# Mutating a nanobody against ribosomal silencing factor RsfS

The target was RsfS, a ribosomal silencing factor from a Gammaproteobacteria bacterium. Its site combined a largely hydrophobic helical stretch with neighboring loops and strands, the strands bearing both nonpolar and acidic side chains.

Target sequence: MSNVDINDVKNIVLESLDNLKTQNIVMIDVSKKSNFTDCLLIGTGTSSTHIKSISNEITENLKKNGYGKLIRGVELDSEWVLIDLFDIVINLMLDDTREFYSLEKLWSAEGSYDSKVTSV

Starting nanobody: QVQLVESGGGLVQAGGSLRLSCAASGATSSIYVMTWFRQAPGKEREFVAAVNLNGGGTTYLPSVKGRFTISRDNAKNTVYLQMSSLKPEDTAVYYCGGQHPLSFIRPNYPDYWGQGTQVTVSS

Structure prediction before any mutation:
Amino acid sequence: MSNVDINDVKNIVLESLDNLKTQNIVMIDVSKKSNFTDCLLIGTGTSSTHIKSISNEITENLKKNGYGKLIRGVELDSEWVLIDLFDIVINLMLDDTREFYSLEKLWSAEGSYDSKVTSV
Amino acid sequence: QVQLVESGGGLVQAGGSLRLSCAASGATSSIYVMTWFRQAPGKEREFVAAVNLNGGGTTYLPSVKGRFTISRDNAKNTVYLQMSSLKPEDTAVYYCGGQHPLSFIRPNYPDYWGQGTQVTVSS
């Protein structure tokens, strides 16, 4: 069983987001509220084409660095792309869609455990 | 565990109005977003409108924006779709969907579905 360096995975993802000018990147630690994943990453793209391109950059860079088996799924929609990396779930959204779903508010509300929201 | 029942469909002339209802029962506290979809014969199911039950925000398919209004009655656990200025291209089976908070892994994909109600708009 290979040991996955989650910090290396996070760094690859964040570099890919930065390279493609992803806006308003937020990471939320949900490990105490969710059995589903440990970390939500949320970023805004400017168009459907942009969020698809960011998604492709992330997945290709993970594969090139030997993390291809961590990609459990990619769910594509014109306004929201989701990448499931088991311990990290990445959400790439158009601004209006991000505002509607308000994932930061949902997971960071009062009574939330020790969730930490980190701007990048 | 959650049941969704649509009603209010029917036959209406172009330019007319209908109000669809979606009544939720069971473990309704597990629903975060309520959504209307529609499916015309031979076409894929299409998003129409949604309401965020936590904050009240709404969103619409561009082609129905200004003609359709989604709303809710929390006391009755019911969501409505008021449809106005109906066109023949609005003809479809309309489905109500409910999305659980932990479904954020599947964008715009309800965890719970109703049976659908037929809307037919004649020219």
């Amino acid at each position: 069983m290979s040991n996955v360096d989650i910090n290396d995975v996070k760094n690859i993802v964040l570099e890919s987001l930065d390279n493609l000018k992803t806006q308003n990147i937020v990471m939320i630690d949900v490990s105490k509220k969710s059995n589903f994943t440990d970390c939500l990453l949320i970023g805004t793209g400017t168009s459907s084409t942009h969020i698809k391109s960011i998604s492709n950059e992330i997945t290709e860079n993970l594969k090139k660095n030997g993390y291809g088996k961590l990609i459990r799924g990619v769910e594509l929609d014109s306004e929201w792309v989701l990448i499931d990396l088991f311990d990290i779930v990445i959400n790439l959204m158009l601004d209006d869609t991000r505002e509607f779903y308000s994932l930061e508010k949902l997971w960071s509300a009062e009574g939330s455990y020790d969730s930490k929201v980190t701007s990048v | 565990q959650v049941q969704l029942v649509e009603s209010g469909g029917g036959l209406v002339q172009a330019g007319g109005s209908l109000r669809l209802s979606c009544a939720a029962s069971g473990a309704t506290s597990s629903i975060y977003v309520m959504t209307w979809f529609r499916q015309a014969p031979g076409k894929e199911r299409e998003f129409v409108a949604a309401v965020n039950l936590n904050g009240g925000g709404t969103t619409y398919l561009p082609s129905v924006k200004g003609r359709f209004t989604i709303s809710r009655d929390n006391a009755k656990n019911t969501v409505y779709l008021q449809m106005s200025s109906l066109k023949p291209e609005d003809t479809a089976v309309y489905y109500c969907g409910g999305q659980h908070p932990l479904s954020f892994i599947r964008p715009n994909y309800p965890d719970y579905w109703g049976q659908g109600t037929q809307v037919t708009v004649s020219s």

All structures and binding effects described here came from prediction, not laboratory measurement. Numbering runs sequentially along each chain, with no antibody scheme. Each round mutated the best design so far, called the parent sequence.

## Round 1: S30D

Binder S30, in CDR1, had no stable contact with the target. Per the model, S30D probably enhanced recognition of RsfS, and it was carried forward. The aspartate found no partner either, but binder Y32, N52 and Q99 gained contacts with target Y101, so any benefit was presumably indirect.

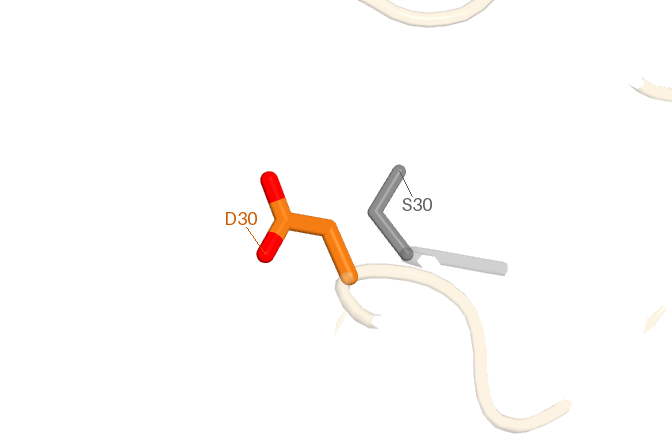
S30D, with the old side chain gray and the new one orange; target residues, blue in other close-ups, are too distant to appear. Dashes in these pictures mark polar contacts in a single prediction; only those that persist from model to model count as bonds in the text.

## Round 2: N54E/F104P

Binder N54, in CDR2, grazed target K105 and L106, while F104, in CDR3, lay against target F36, L82 and V89. With N54E/F104P in place, the modelled binder appeared to underperform the parent sequence, which was retained. Neither new residue held a contact, and hydrogen bonds to target Y101 and D77 disappeared. Stripping an aromatic ring from a hydrophobic patch was a plausible cost, though the two effects could not be separated.

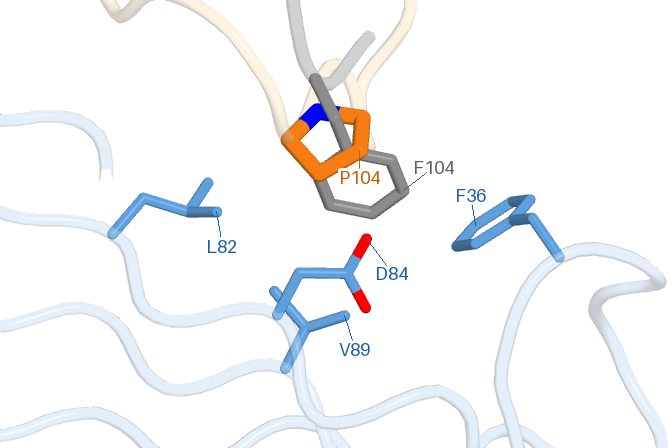
F104P with target F36, L82, D84 and V89.

## Round 3: L102P/F104N

In CDR3, binder L102 touched target F36 and W107, beside the patch covered by binder F104. Seemingly, this variant's predicted affinity was lower than the parent's, and it was dropped. P102 met target L103 instead, and N104 had no lasting partner. Lost hydrophobic coverage probably mattered, but either mutation could have been responsible.

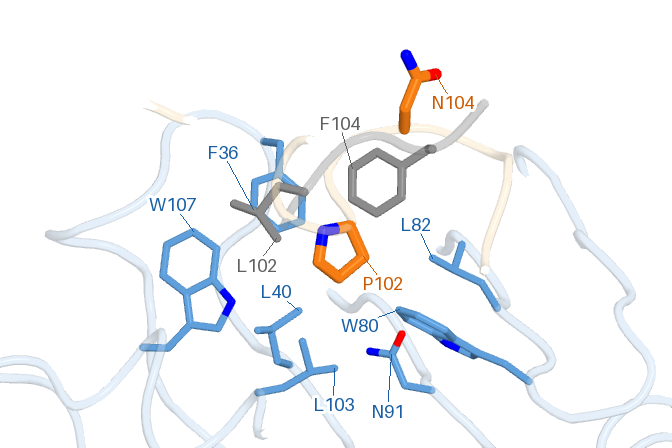
L102P/F104N with target residues including F36, L82, L103 and W107.

## Round 4: N54L/G55T

Binder N54 only brushed target K105 and L106, and its neighbor G55 made no consistent contact. Basically, N54L/G55T pushed predicted binding upward, and both mutations joined the parent sequence. L54 settled against target K105 and L106, while T55 skimmed target F100, S102 and K105. Added nonpolar contact with the helix may have helped, although neither mutation was tested alone.

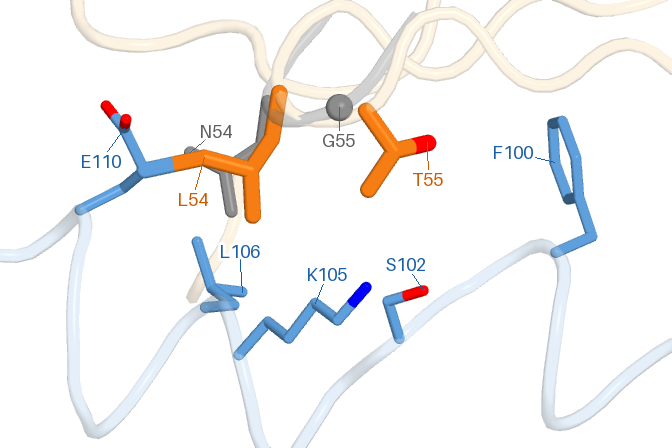
N54L/G55T with target F100, S102, K105, L106 and E110.

## Round 5: T55F

The binder's new T55 made only glancing contact with target F100, S102 and K105. Per the model, T55F probably enhanced recognition greatly, and it was kept. F55 rested on target S102, K105 and L106, taking over the last two from binder L54. Binder Y32 also gained a hydrogen bond to the target Y101 backbone, and binder R106 a salt bridge to target E75. The broad ring likely suited the surface formed by the leucine and the lysine's hydrocarbon stem.

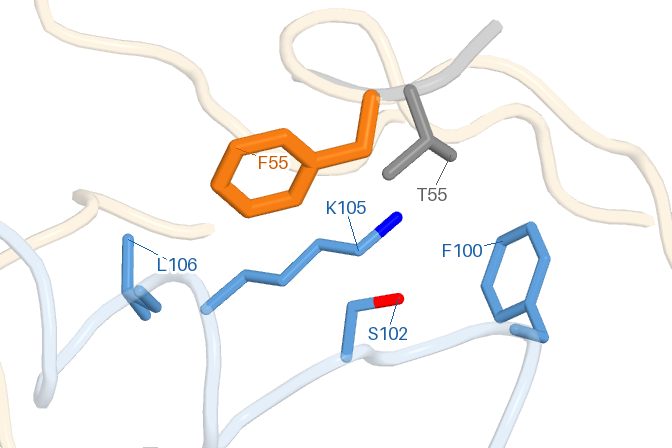
T55F with target F100, S102, K105 and L106.

## Round 6: F55K

Binder F55 covered target S102, K105 and L106. With F55K in place, the binder was predicted to fall far short of the parent, so phenylalanine stayed. K55 hydrogen-bonded to target S102 and the E99 backbone but left K105 and L106. Those polar bonds apparently could not replace the ring's packing, and a positive charge near target K105 may have added a penalty.

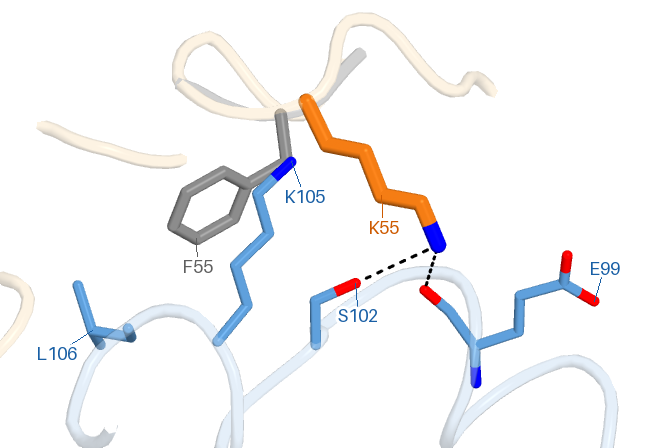
F55K with target E99, S102, K105 and L106.

## Round 7: F55I

Here the same ring over target S102, K105 and L106 became a branched aliphatic group. The F55I variant's computed affinity seemed much lower than the parent's, and it was set aside. I55 merely grazed target E99, F100, S102 and K105, much as threonine had. Hydrophobicity alone was evidently insufficient, suggesting that the ring's reach and flat face mattered.

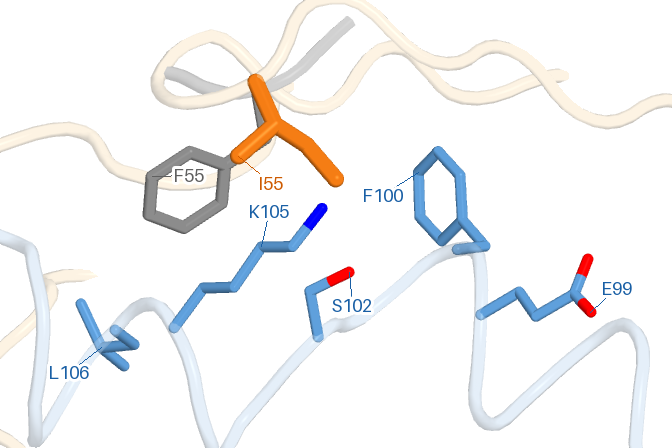
F55I with target E99, F100, S102, K105 and L106.

## Round 8: P107F

Binder P107, in CDR3, sat against target strand residues D77, W80 and L82. In essence, P107F pushed predicted binding sharply downward, and proline remained. F107 kept only W80, and binder I105 lost target L103. The compact proline probably both fitted this spot and shaped the loop.

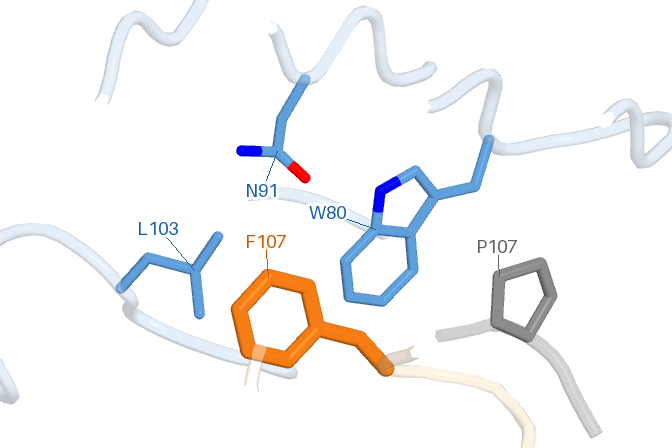
P107F, with the old binder laid onto the new pose, beside target W80, N91 and L103.

## Round 9: A50T

Binder A50, in CDR2, touched target F100. Per the model, A50T probably impaired recognition severely, and it was discarded. T50 still touched F100, so the contacts did not explain the result. There may have been little room for a branched, polar side chain.

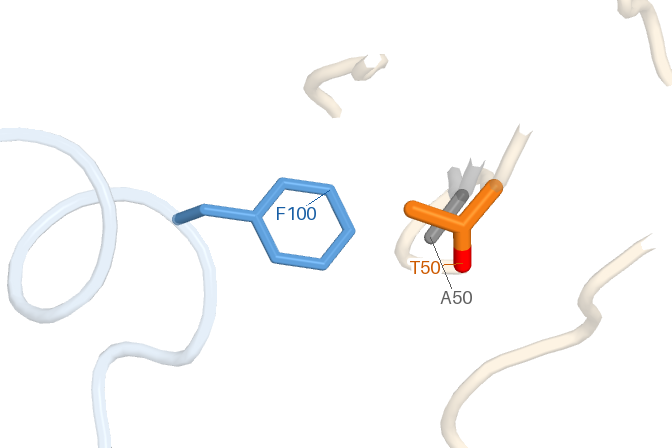
A50T with target F100.

## Round 10: I105T/N108D

In CDR3, binder I105 leaned on target L103 and L106, and binder N108 hydrogen-bonded to target D77. With I105T/N108D in place, the modelled binder appeared to underperform the parent by a wide margin, and neither mutation was kept. T105 only brushed target E75, while D108 put a negative charge beside D77. Lost packing and charge repulsion could both have contributed.

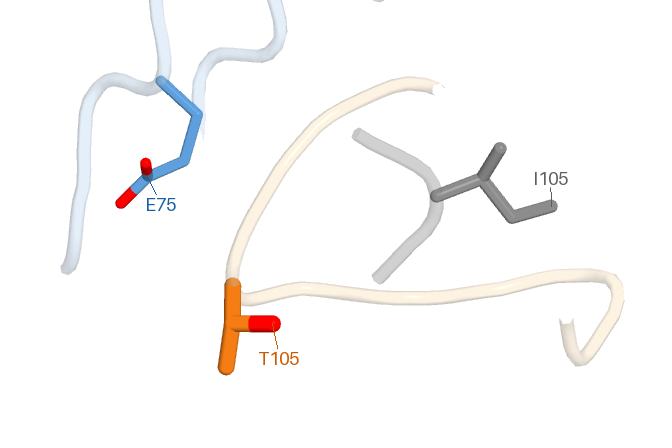
I105T, with the old binder laid onto the new pose, beside target E75.

## Round 11: T59S

Binder T59, in CDR2, also lay against target F100. Seemingly, the T59S variant's predicted affinity was about the same as the parent's, which stayed unchanged. Serine preserved the contact, suggesting that threonine's methyl group was dispensable.

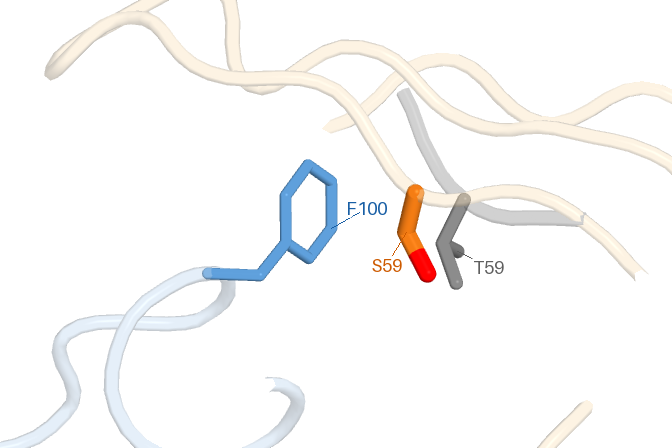
T59S with target F100.

## Round 12: G57D

Binder G57, in CDR2, just reached target F100. Basically, G57D drove computed binding steeply downward, and glycine was retained. D57 made fuller contact with F100, so lost packing was not the explanation. Pressing a carboxylate against a nonpolar ring, or losing glycine's backbone freedom, may have been costly.

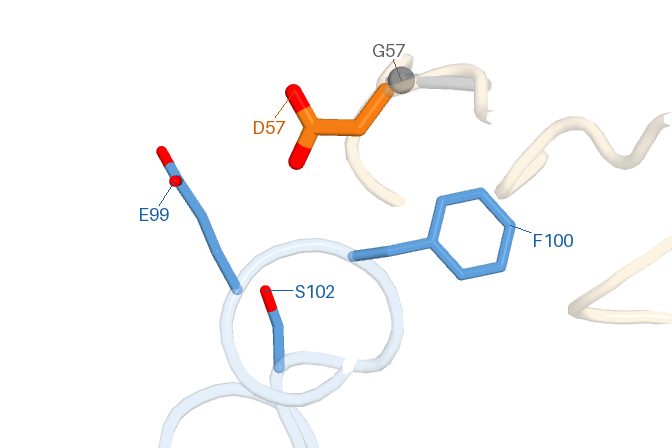
G57D with target E99, F100 and S102.

## Round 13: I105T

This time binder I105, the partner of target L103 and L106, changed alone. According to the model, I105T probably impaired recognition greatly, and it was not adopted. T105 left both leucines and only skimmed target L82, while binder F104 traded target L82 and V89 for L40 and W107. The mutation was thus damaging without N108D, likely because it removed a hydrophobic anchor for CDR3.

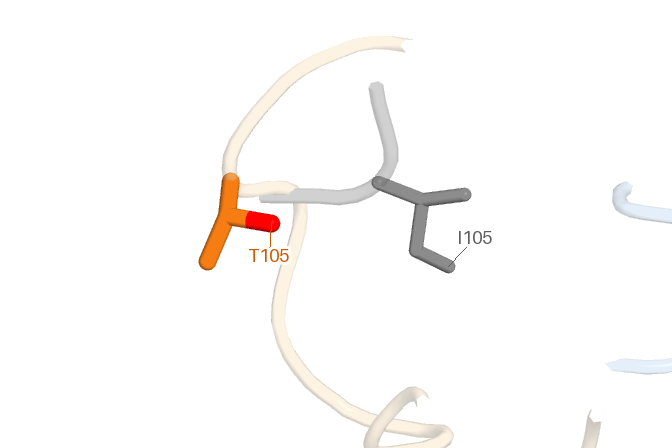
I105T, with the old binder laid onto the new pose and no target residue near enough to draw.

## Round 14: T59N

Binder T59, alongside target F100, now became an amide. With T59N in place, the binder appeared to roughly match the parent in predicted binding, and threonine stayed. N59 maintained the contact, as serine had, implying tolerance for small polar residues.

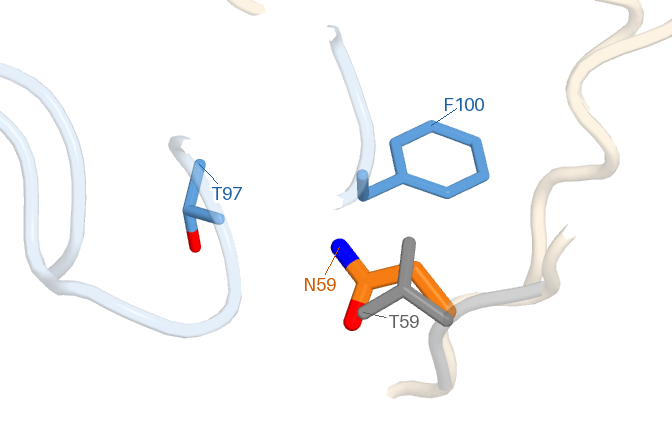
T59N with target T97 and F100.

## Round 15: Y32R/V33L

In CDR1, binder Y32 contacted target Y101 and L106 and hydrogen-bonded to the Y101 backbone, while binder V33 met target F100 and Y101. This variant's predicted affinity seemed far lower than the parent's, and it was dropped. The model could not place the binder reliably, so no new contacts could be assigned. Either mutation might have disturbed the fit around Y101.

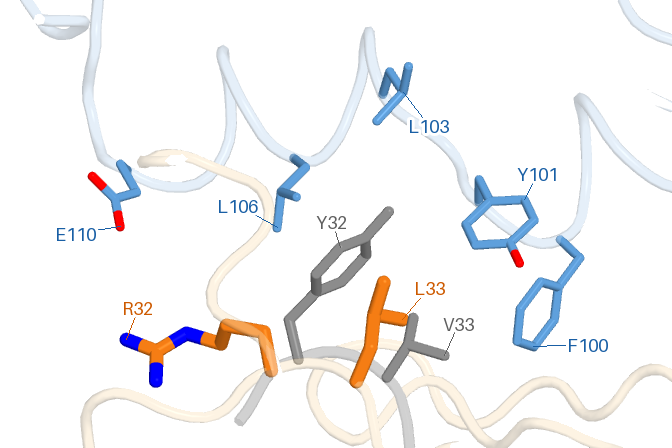
Y32R/V33L with target F100, Y101, L103, L106 and E110.

## Round 16: P101D

Binder P101, in CDR3, lightly touched target L106 and W107. In short, P101D pushed predicted binding far downward, and the parent stood. D101 held no stable contact, and the nanobody adopted a different pose. Proline may have braced the loop, or the charge may have been unwelcome beside hydrophobic residues.

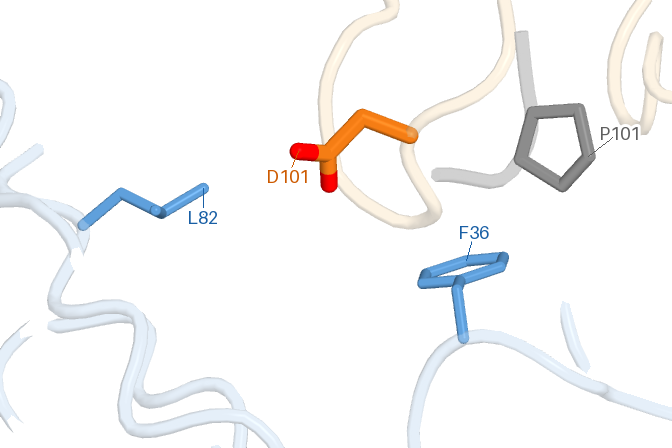
P101D, with the old binder laid onto the new pose, beside target F36 and L82.

## What this target wants from a binder

The best design emerged in round 5, carried S30D/N54L/G55F, and was predicted to bind far better than the start, with a confidently modelled interface.

Final sequence: QVQLVESGGGLVQAGGSLRLSCAASGATSDIYVMTWFRQAPGKEREFVAAVNLLFGGTTYLPSVKGRFTISRDNAKNTVYLQMSSLKPEDTAVYYCGGQHPLSFIRPNYPDYWGQGTQVTVSS

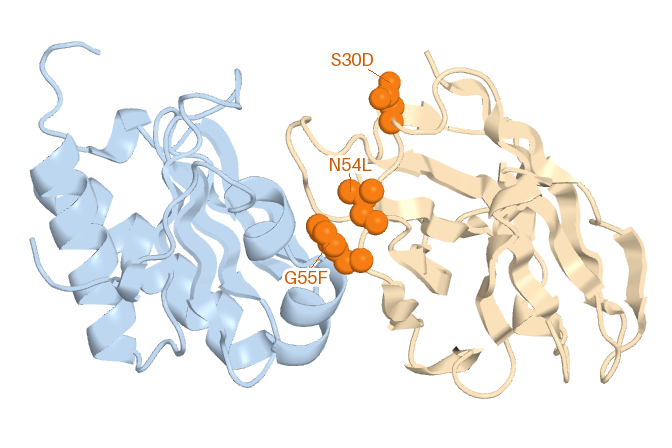
The final complex, with the target pale blue, the binder pale orange and the side chains that differ from the start as orange spheres.

The predictions favored a close fit around target F100 and Y101, supplied by binder Y32, V33, A50, N52 and T59, with Y32 and N52 hydrogen-bonding to the target backbone. Binder positions 50 and 57 fared best small, whereas 59 accepted threonine, serine or asparagine. At 55, an aromatic ring over target S102, K105 and L106 beat every alternative tried. Aspartate was preferred to serine at 30, despite making no steady contact.

In CDR3, the favored binder kept hydrophobic L102, F104 and I105 against target F36, L82, V89, L103, L106 and W107, along with prolines at 101 and 107. Its R106 and neutral N108 met the target's acidic E75 and D77.

The predictions argued against swapping the hydrophobic anchors for polar residues, replacing those prolines, or changing binder Y32 and V33 together to arginine and leucine. They also disfavored an acidic side chain against target F100, and possibly one beside target D77.